# Minibinder mutations against a putative sterol carrier protein

The target is a putative sterol carrier protein from Desulfitobacterium.

Target sequence: MNSPKALMDDFIKKTEEKAELTSSINGVYQYDFSASDHGVWSVTFENGKAVYKEGEVQDPVVTIKAKFDTFVDFYQGKLNAMSAVMTGKIKIKGNMSAAMKMQQFL

Starting binder sequence: MNPAEREEARQFMDRMIREAAAARPELPEEVRGAFDRALRRFVRKARRAFRESGGKTLEEVKEEIEAALGEEVDVVREAQDEYDAANS

Co-folded model of the target and the binder:
Amino acid sequence: MNSPKALMDDFIKKTEEKAELTSSINGVYQYDFSASDHGVWSVTFENGKAVYKEGEVQDPVVTIKAKFDTFVDFYQGKLNAMSAVMTGKIKIKGNMSAAMKMQQFL
Amino acid sequence: MNPAEREEARQFMDRMIREAAAARPELPEEVRGAFDRALRRFVRKARRAFRESGGKTLEEVKEEIEAALGEEVDVVREAQDEYDAANS
């Protein structure tokens, strides 16, 4: 993954592969990669579908903040989620359970 | 919960506690006291959620444990922020 768009395209494919899980989720999940100049992104889950966009959103259920390369390491299974959260490498603002549920796609 | 779901909840709780505890060596020494206190509170909250799980679904118990984690992660983060500010 060399860009947030590439990561988001891959994530959308994973949500399509796990339709039952995707259908159980509703709300907007914000991914803030601005600390590494990779923008702020969001994924909206509604009516059994997930779509992404670039740009800040108001009132997401959770914001996950990290440097992009750190998040890619986590996404690829190279970084333990609990260690990342406890050490501040990945910061969670909002619903922790919602954030943890996203791991089920990976 | 049926017995299989209760065993799954127990294993989930044990894994969460173990993984949270494993983060300790990655923290600055000066933050480890606050971490230890937060971990003890998390363990207490997680064990209570599991013990008091009668009449709840497996997902509800997992959510309670995860919420307890979020509360204590915030405490550790605040301690790290104070350390960083004092040493900037």

All structures and binding outcomes here are computed, not measured.

## E66H

Is the binder's E66H mutant predicted to bind less or more avidly than the parent, meaning the best design so far?

Result: About equally avidly, so the starting design stays. On binder helix 3, histidine keeps glutamate's hydrogen bond to target S97 and its contact with target M100. The negative charge therefore seems dispensable.

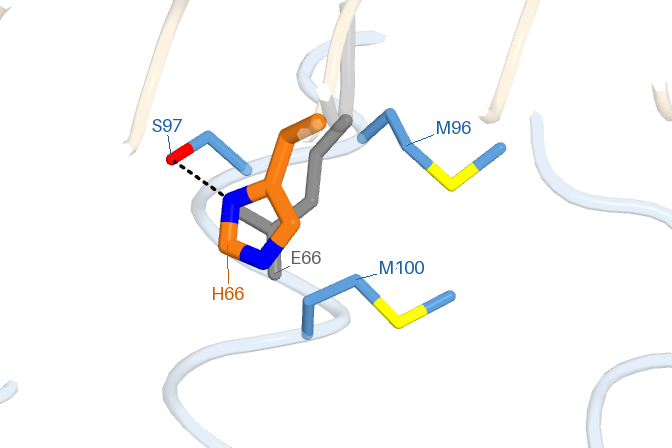
E66H beside target M96, S97 and M100, with the old side chain gray, the new one orange and target residues blue. Here and below, any dashes link polar atoms that lie close in one sampled model; the text counts only contacts that most of the models share.

## E66A

Does E66A raise, lower or preserve predicted binding?

Result: It raises it greatly, and this mutant becomes the parent. Alanine gives up the hydrogen bond and rests against target M96 and S97. Elsewhere, binder F12 reaches target M100, and binder R77 engages target T87 and the M86 backbone. A small side chain may let the helix settle better than glutamate or histidine does.

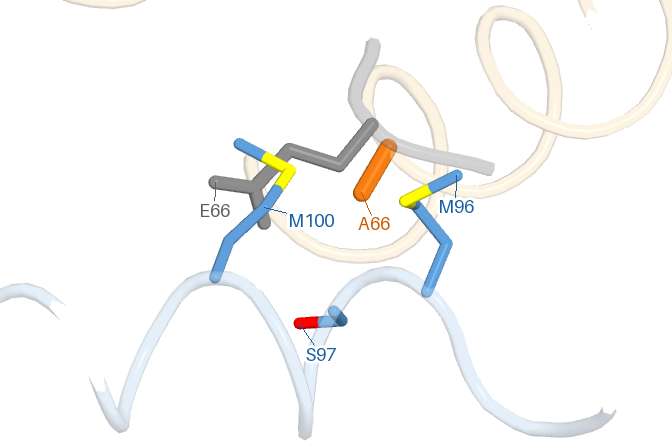
E66A beside target M96, S97 and M100.

## M16Y+L27N

Is M16Y+L27N expected to hold the target more firmly than the parent does?

Result: No, far less firmly. Tyrosine on helix 1 touches target M82 as well as M100, but the loop asparagine loses leucine's contact with target T87. The contacts just gained by binder F12 and R77 also disappear. Either mutation could be responsible.

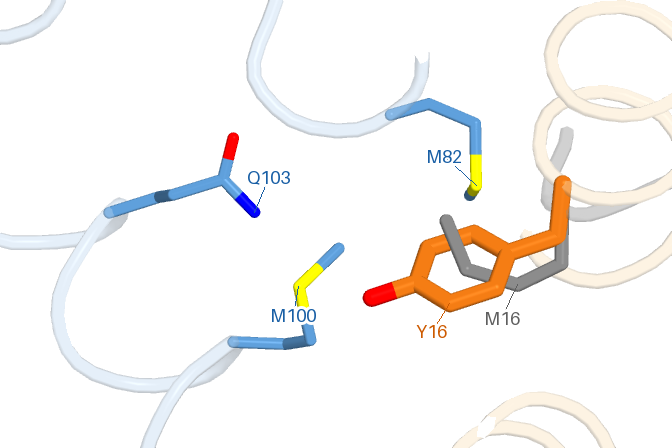
M16Y with target M82, M100 and Q103.

## E63R+A66L

Does the modelled E63R+A66L mutant bind less or more avidly than the parent?

Result: Far less avidly. Arginine loses glutamate's contact with target S97, leucine meets target M100 and K101 instead of M96 and S97, and the binder shifts. Crowding at position 66 is plausible, though its effect cannot be separated from the charge reversal.

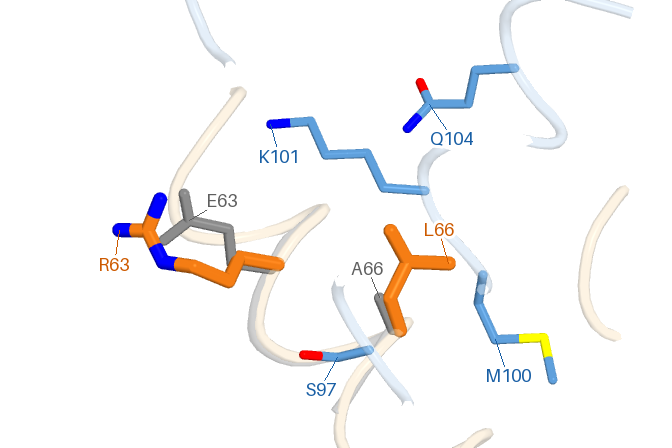
E63R+A66L near target S97, M100, K101 and Q104, with the old binder laid onto the new pose.

## V73L

Is V73L predicted to raise, lower or preserve binding?

Result: It lowers it sharply. Leucine on helix 3 still touches target V85 and M86, but binder L27 and R77 lose target T87, and R77 loses its hydrogen bond to the target M86 backbone. The longer side chain may prop its neighbours away from the surface.

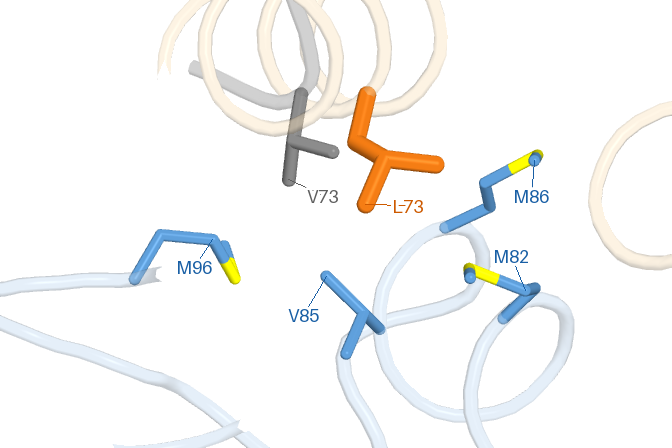
V73L among target M82, V85, M86 and M96.

## A23N+Q80S

Does A23N+Q80S leave the target more firmly bound in the prediction?

Result: No, much less firmly. The mutant cannot be placed reliably on the target, so its contacts are unknown. In the parent, A23 on helix 1 touches target M86, while Q80 has no consistent partner. A polar asparagine may suit that methionine poorly, but neither mutation is tested alone.

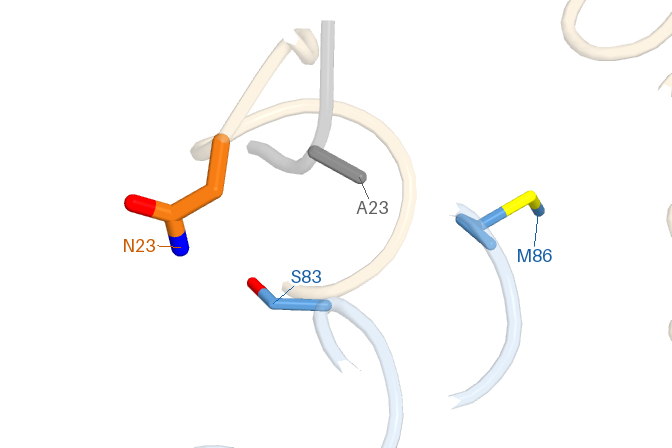
A23N near target S83 and M86, with the mutant laid onto the parent's pose.

## V76W

Is V76W expected to bind less or more avidly than the parent?

Result: Less avidly. Valine on helix 3 only grazes target M86, whereas tryptophan lies against it and hydrogen-bonds to its backbone. Binder R77, however, loses contact with target T87. The bulky ring may cost its neighbour more than it adds.

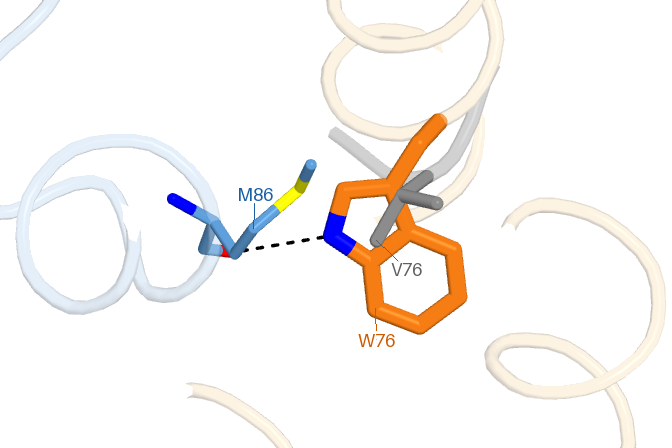
V76W beside target M86.

## L27V+R77K

Does L27V+R77K raise, lower or preserve computed binding?

Result: It lowers it greatly, and no dependable bound arrangement emerges. The parent's L27 touches target T87, while its R77 hydrogen-bonds to the target backbone at M86 and T87. Both replacements keep the general chemistry but are shorter, so lost reach at either position could matter.

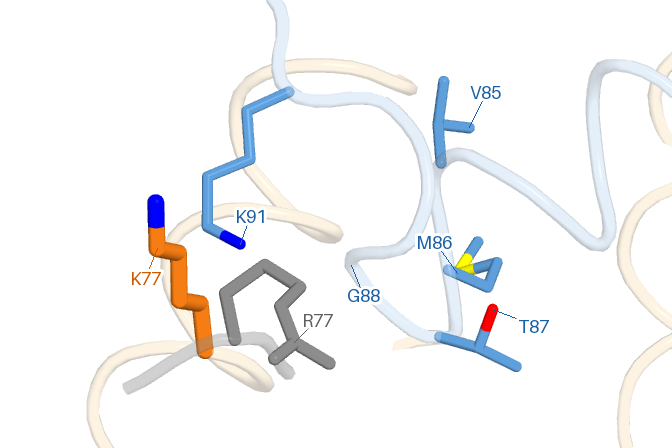
R77K near target V85, M86, T87, G88 and K91, with the mutant laid onto the parent's pose.

## E26V

Is E26V predicted to hold the target more firmly than the parent does?

Result: No, less firmly. Valine on helix 1 touches target S83 but cannot make glutamate's hydrogen bond to it. Contacts around target M82, M86 and M100 also rearrange. The serine hydroxyl probably prefers a polar partner here.

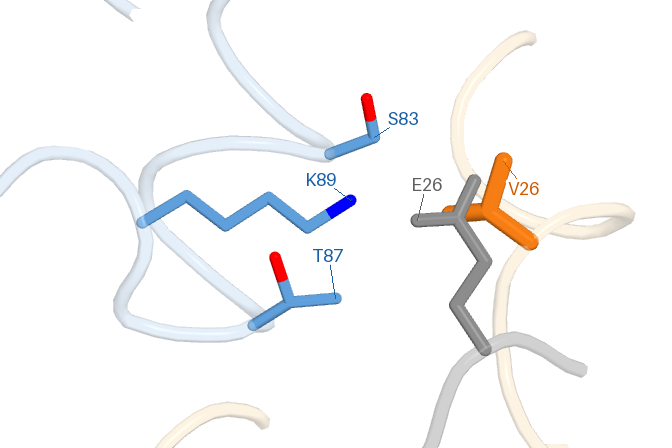
E26V with target S83, T87 and K89.

## R77Y

Does the modelled R77Y mutant bind less or more avidly than the parent?

Result: More avidly, so R77Y joins E66A in the parent. Arginine's hydrogen bonds to the target backbone at M86 and T87 give way to tyrosine's at V85, I90 and I92, with the ring against target G88 and K91. Binder M16, A20 and L69 also gain methionine contacts. The rigid ring likely presents its hydroxyl well where the target's loop runs into a strand.

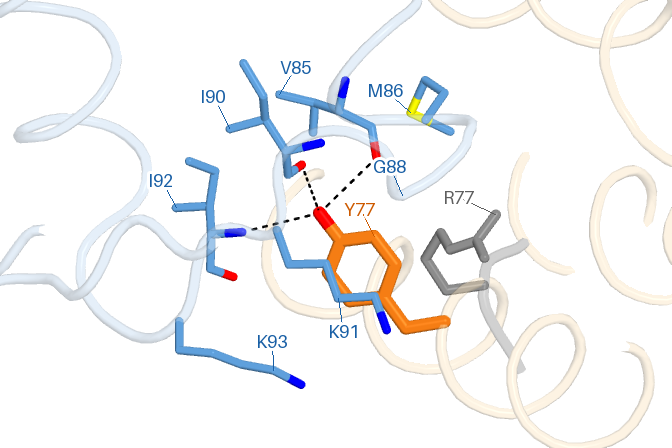
R77Y with target V85, M86, G88 and I90 through K93.

## E19V+F35V

Is E19V+F35V expected to raise, lower or preserve binding?

Result: It lowers it substantially. Binder position 19 still touches target M82, but valine at 35, on helix 2, falls short of target M86. Binder A20, E63 and L69 lose contacts too. Removal of the aromatic ring is a likely cause, though the pair does not isolate it.

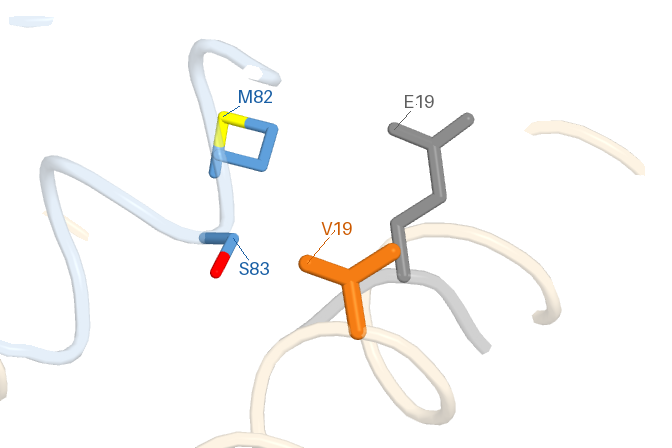
E19V beside target M82 and S83.

## F12Q+Y77K

Does F12Q+Y77K give a firmer predicted hold than the parent?

Result: No, a far weaker one. Glutamine on helix 1 loses phenylalanine's contact with target M100 and only brushes target Q104. Lysine hardly reaches target M86 and makes none of tyrosine's backbone hydrogen bonds. Losing either ring could contribute.

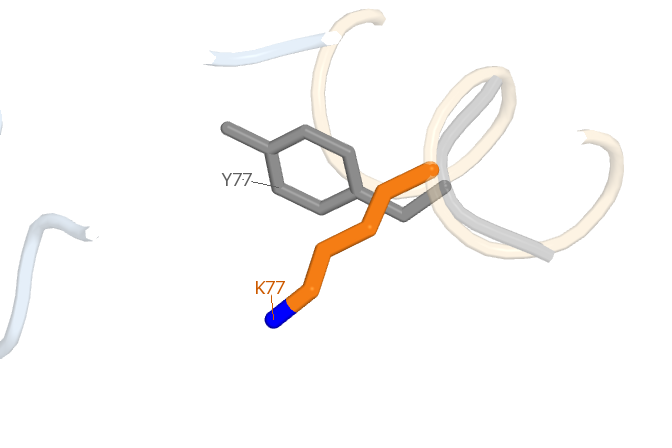
Y77K in close-up, with the old binder laid onto the new pose.

## E63D+Y77F

Is E63D+Y77F computed to bind less or more avidly than the parent?

Result: Much less avidly. Aspartate stays on target S97 and adds a hydrogen bond. Phenylalanine remains against target G88 and K91 but has no hydroxyl to bond with the backbone. This points to the hydroxyl's importance, although E63D may share the cost.

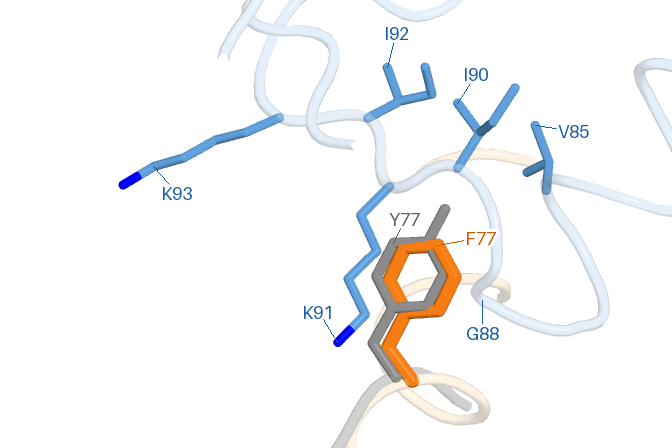
Y77F with target V85, G88 and I90 through K93.

## E19D

Does E19D raise, lower or preserve predicted binding?

Result: It roughly preserves it, and the parent keeps E19. The shorter acid on helix 1 still touches target M82, which may be all this position needs. Binder V73 loses target V85 and binder Y77 loses its bond to target I90, at no evident cost.

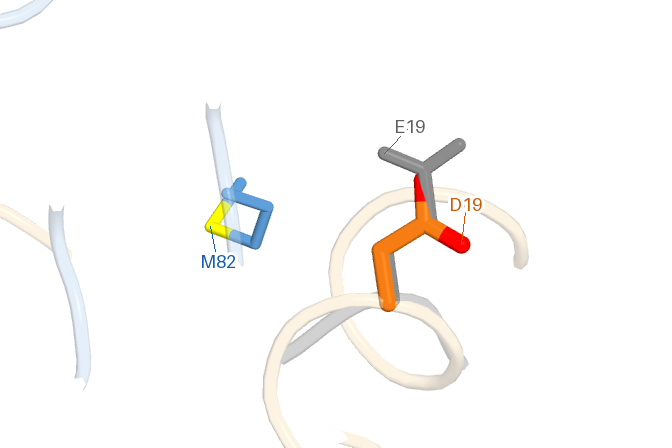
E19D beside target M82.

## L69W

Is L69W expected to leave the target more firmly bound?

Result: No, far less firmly. Leucine on helix 3 touches target M82 and M96. Tryptophan trades the former for target M86, and binder Y77 loses its bond to target I90. That bond also vanishes harmlessly with E19D, so a poor fit of the large ring among the methionines is the likelier explanation.

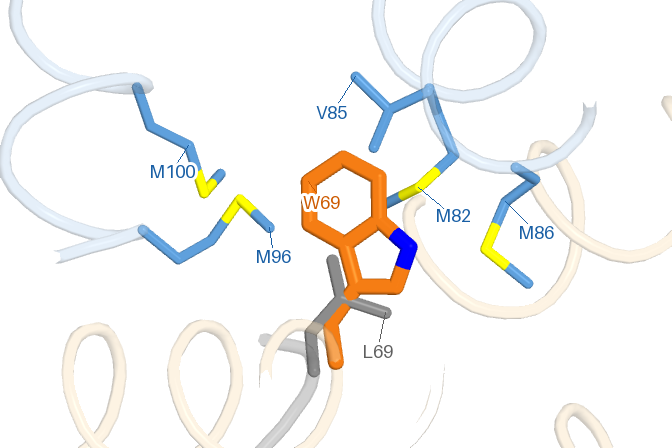
L69W among target M82, V85, M86, M96 and M100.

## F35P

Is F35P predicted to bind less or more avidly than the parent?

Result: Far less avidly. Proline loses phenylalanine's contact with target M86. Binder E26 also loses its bond to target S83, while binder L27 and V73 leave target T87 and M86, respectively. Proline lacks a backbone NH and may distort helix 2, spreading the damage beyond the missing ring.

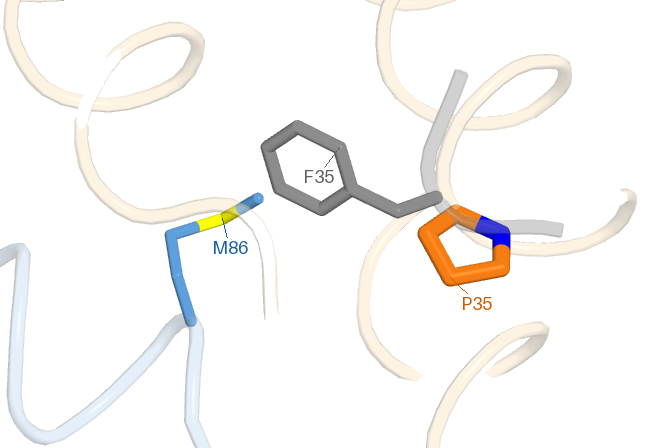
F35P beside target M86.

## E26K

Does E26K raise, lower or preserve modelled binding?

Result: It more or less preserves it, and E26 stays. Lysine gives up contact with target T87 but keeps the hydrogen bond to target S83. Taken with E26V, this suggests that hydrogen bonding matters more here than the sign of the charge.

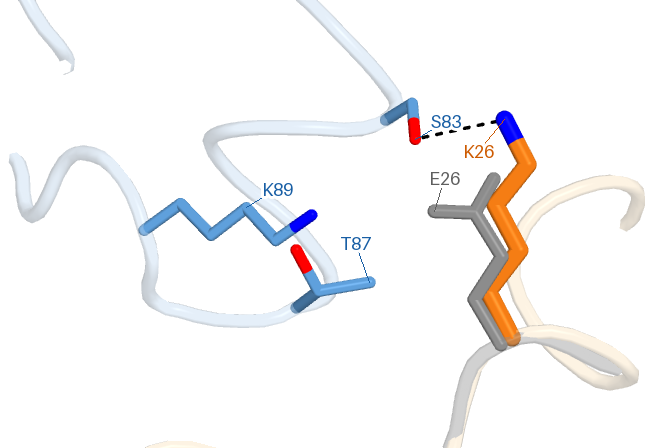
E26K with target S83, T87 and K89.

## A66L+G70F

Is A66L+G70F predicted to grip the target more firmly than the parent does?

Result: No, much less firmly. Glycine on helix 3 only skims target M96, while phenylalanine reaches target V85, I92 and M96. Leucine, however, swaps target M96 and S97 for M100, which binder F12 and M16 no longer touch. Added bulk may wedge the surfaces apart, with either mutation contributing.

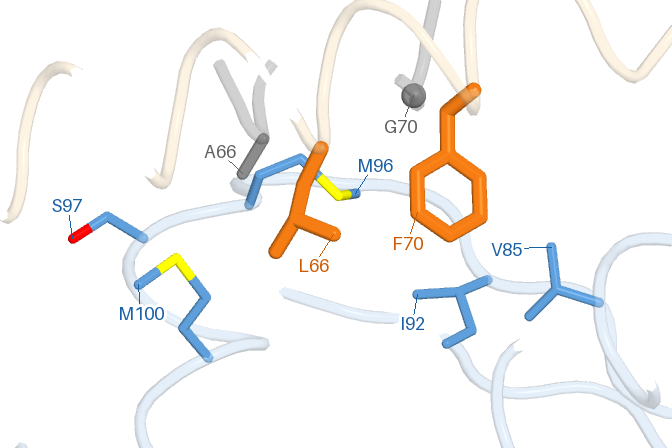
A66L+G70F with target V85, I92, M96, S97 and M100.

## A23V+Q80L

Is A23V+Q80L expected to bind less or more avidly than the parent?

Result: More avidly, and both mutations are kept. Valine retains alanine's contact with target M86 and adds target M82 and S83. On helix 3, leucine replaces glutamine's hydrogen bond to the target T87 backbone with packing against that residue. Fuller nonpolar contact may explain the gain, but neither mutation can take sole credit.

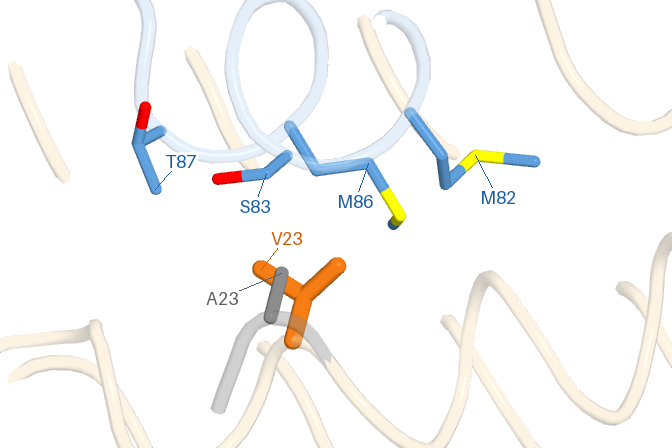
A23V with target M82, S83, M86 and T87.

## Which design ranks highest?

The best design is A23V+E66A+R77Y+Q80L. It is predicted to bind far better than the start, and its interface is modelled with confidence.

Final binder sequence: MNPAEREEARQFMDRMIREAAAVRPELPEEVRGAFDRALRRFVRKARRAFRESGGKTLEEVKEEIAAALGEEVDVVYEALDEYDAANS

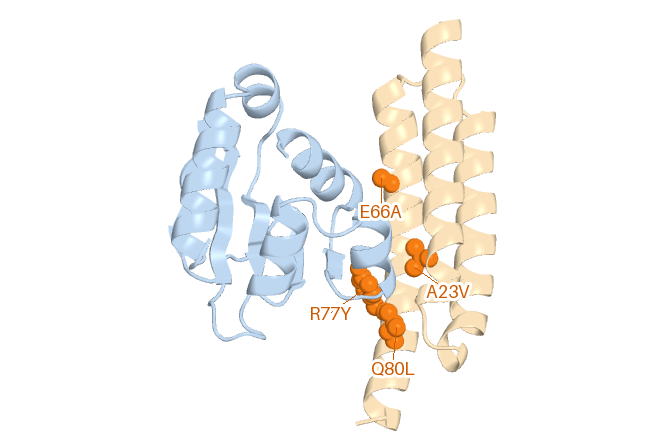
The whole final complex, with the target pale blue, the binder pale orange and side chains that differ from the start as orange spheres.

## What does this target want from a binder?

The predictions favor closely fitted nonpolar side chains over the target's helical methionines. Binder F12 and M16 cover target M100, binder A20, V23 and L69 meet target M82, and binder V23, F35 and V73 surround target M86. Binder L27 and L80 rest on target T87. Facing target M96 and S97, binder position 66 does best with a small alanine.

They also favor tyrosine at binder position 77, whose hydroxyl reaches the target backbone around V85, I90 and I92, and a hydrogen-bonding side chain of either charge at position 26, opposite target S83. Binder position 19 accepts either acid.

The predictions disfavor extra bulk at binder positions 69, 73 and 76, valine at 26 and proline at 35. Paired mutations argue less directly against leucine at 66, asparagine at 23, shorter side chains at 27 and losing the hydroxyl at 77. A new contact is no assurance of better predicted binding, especially when neighbouring residues lose theirs.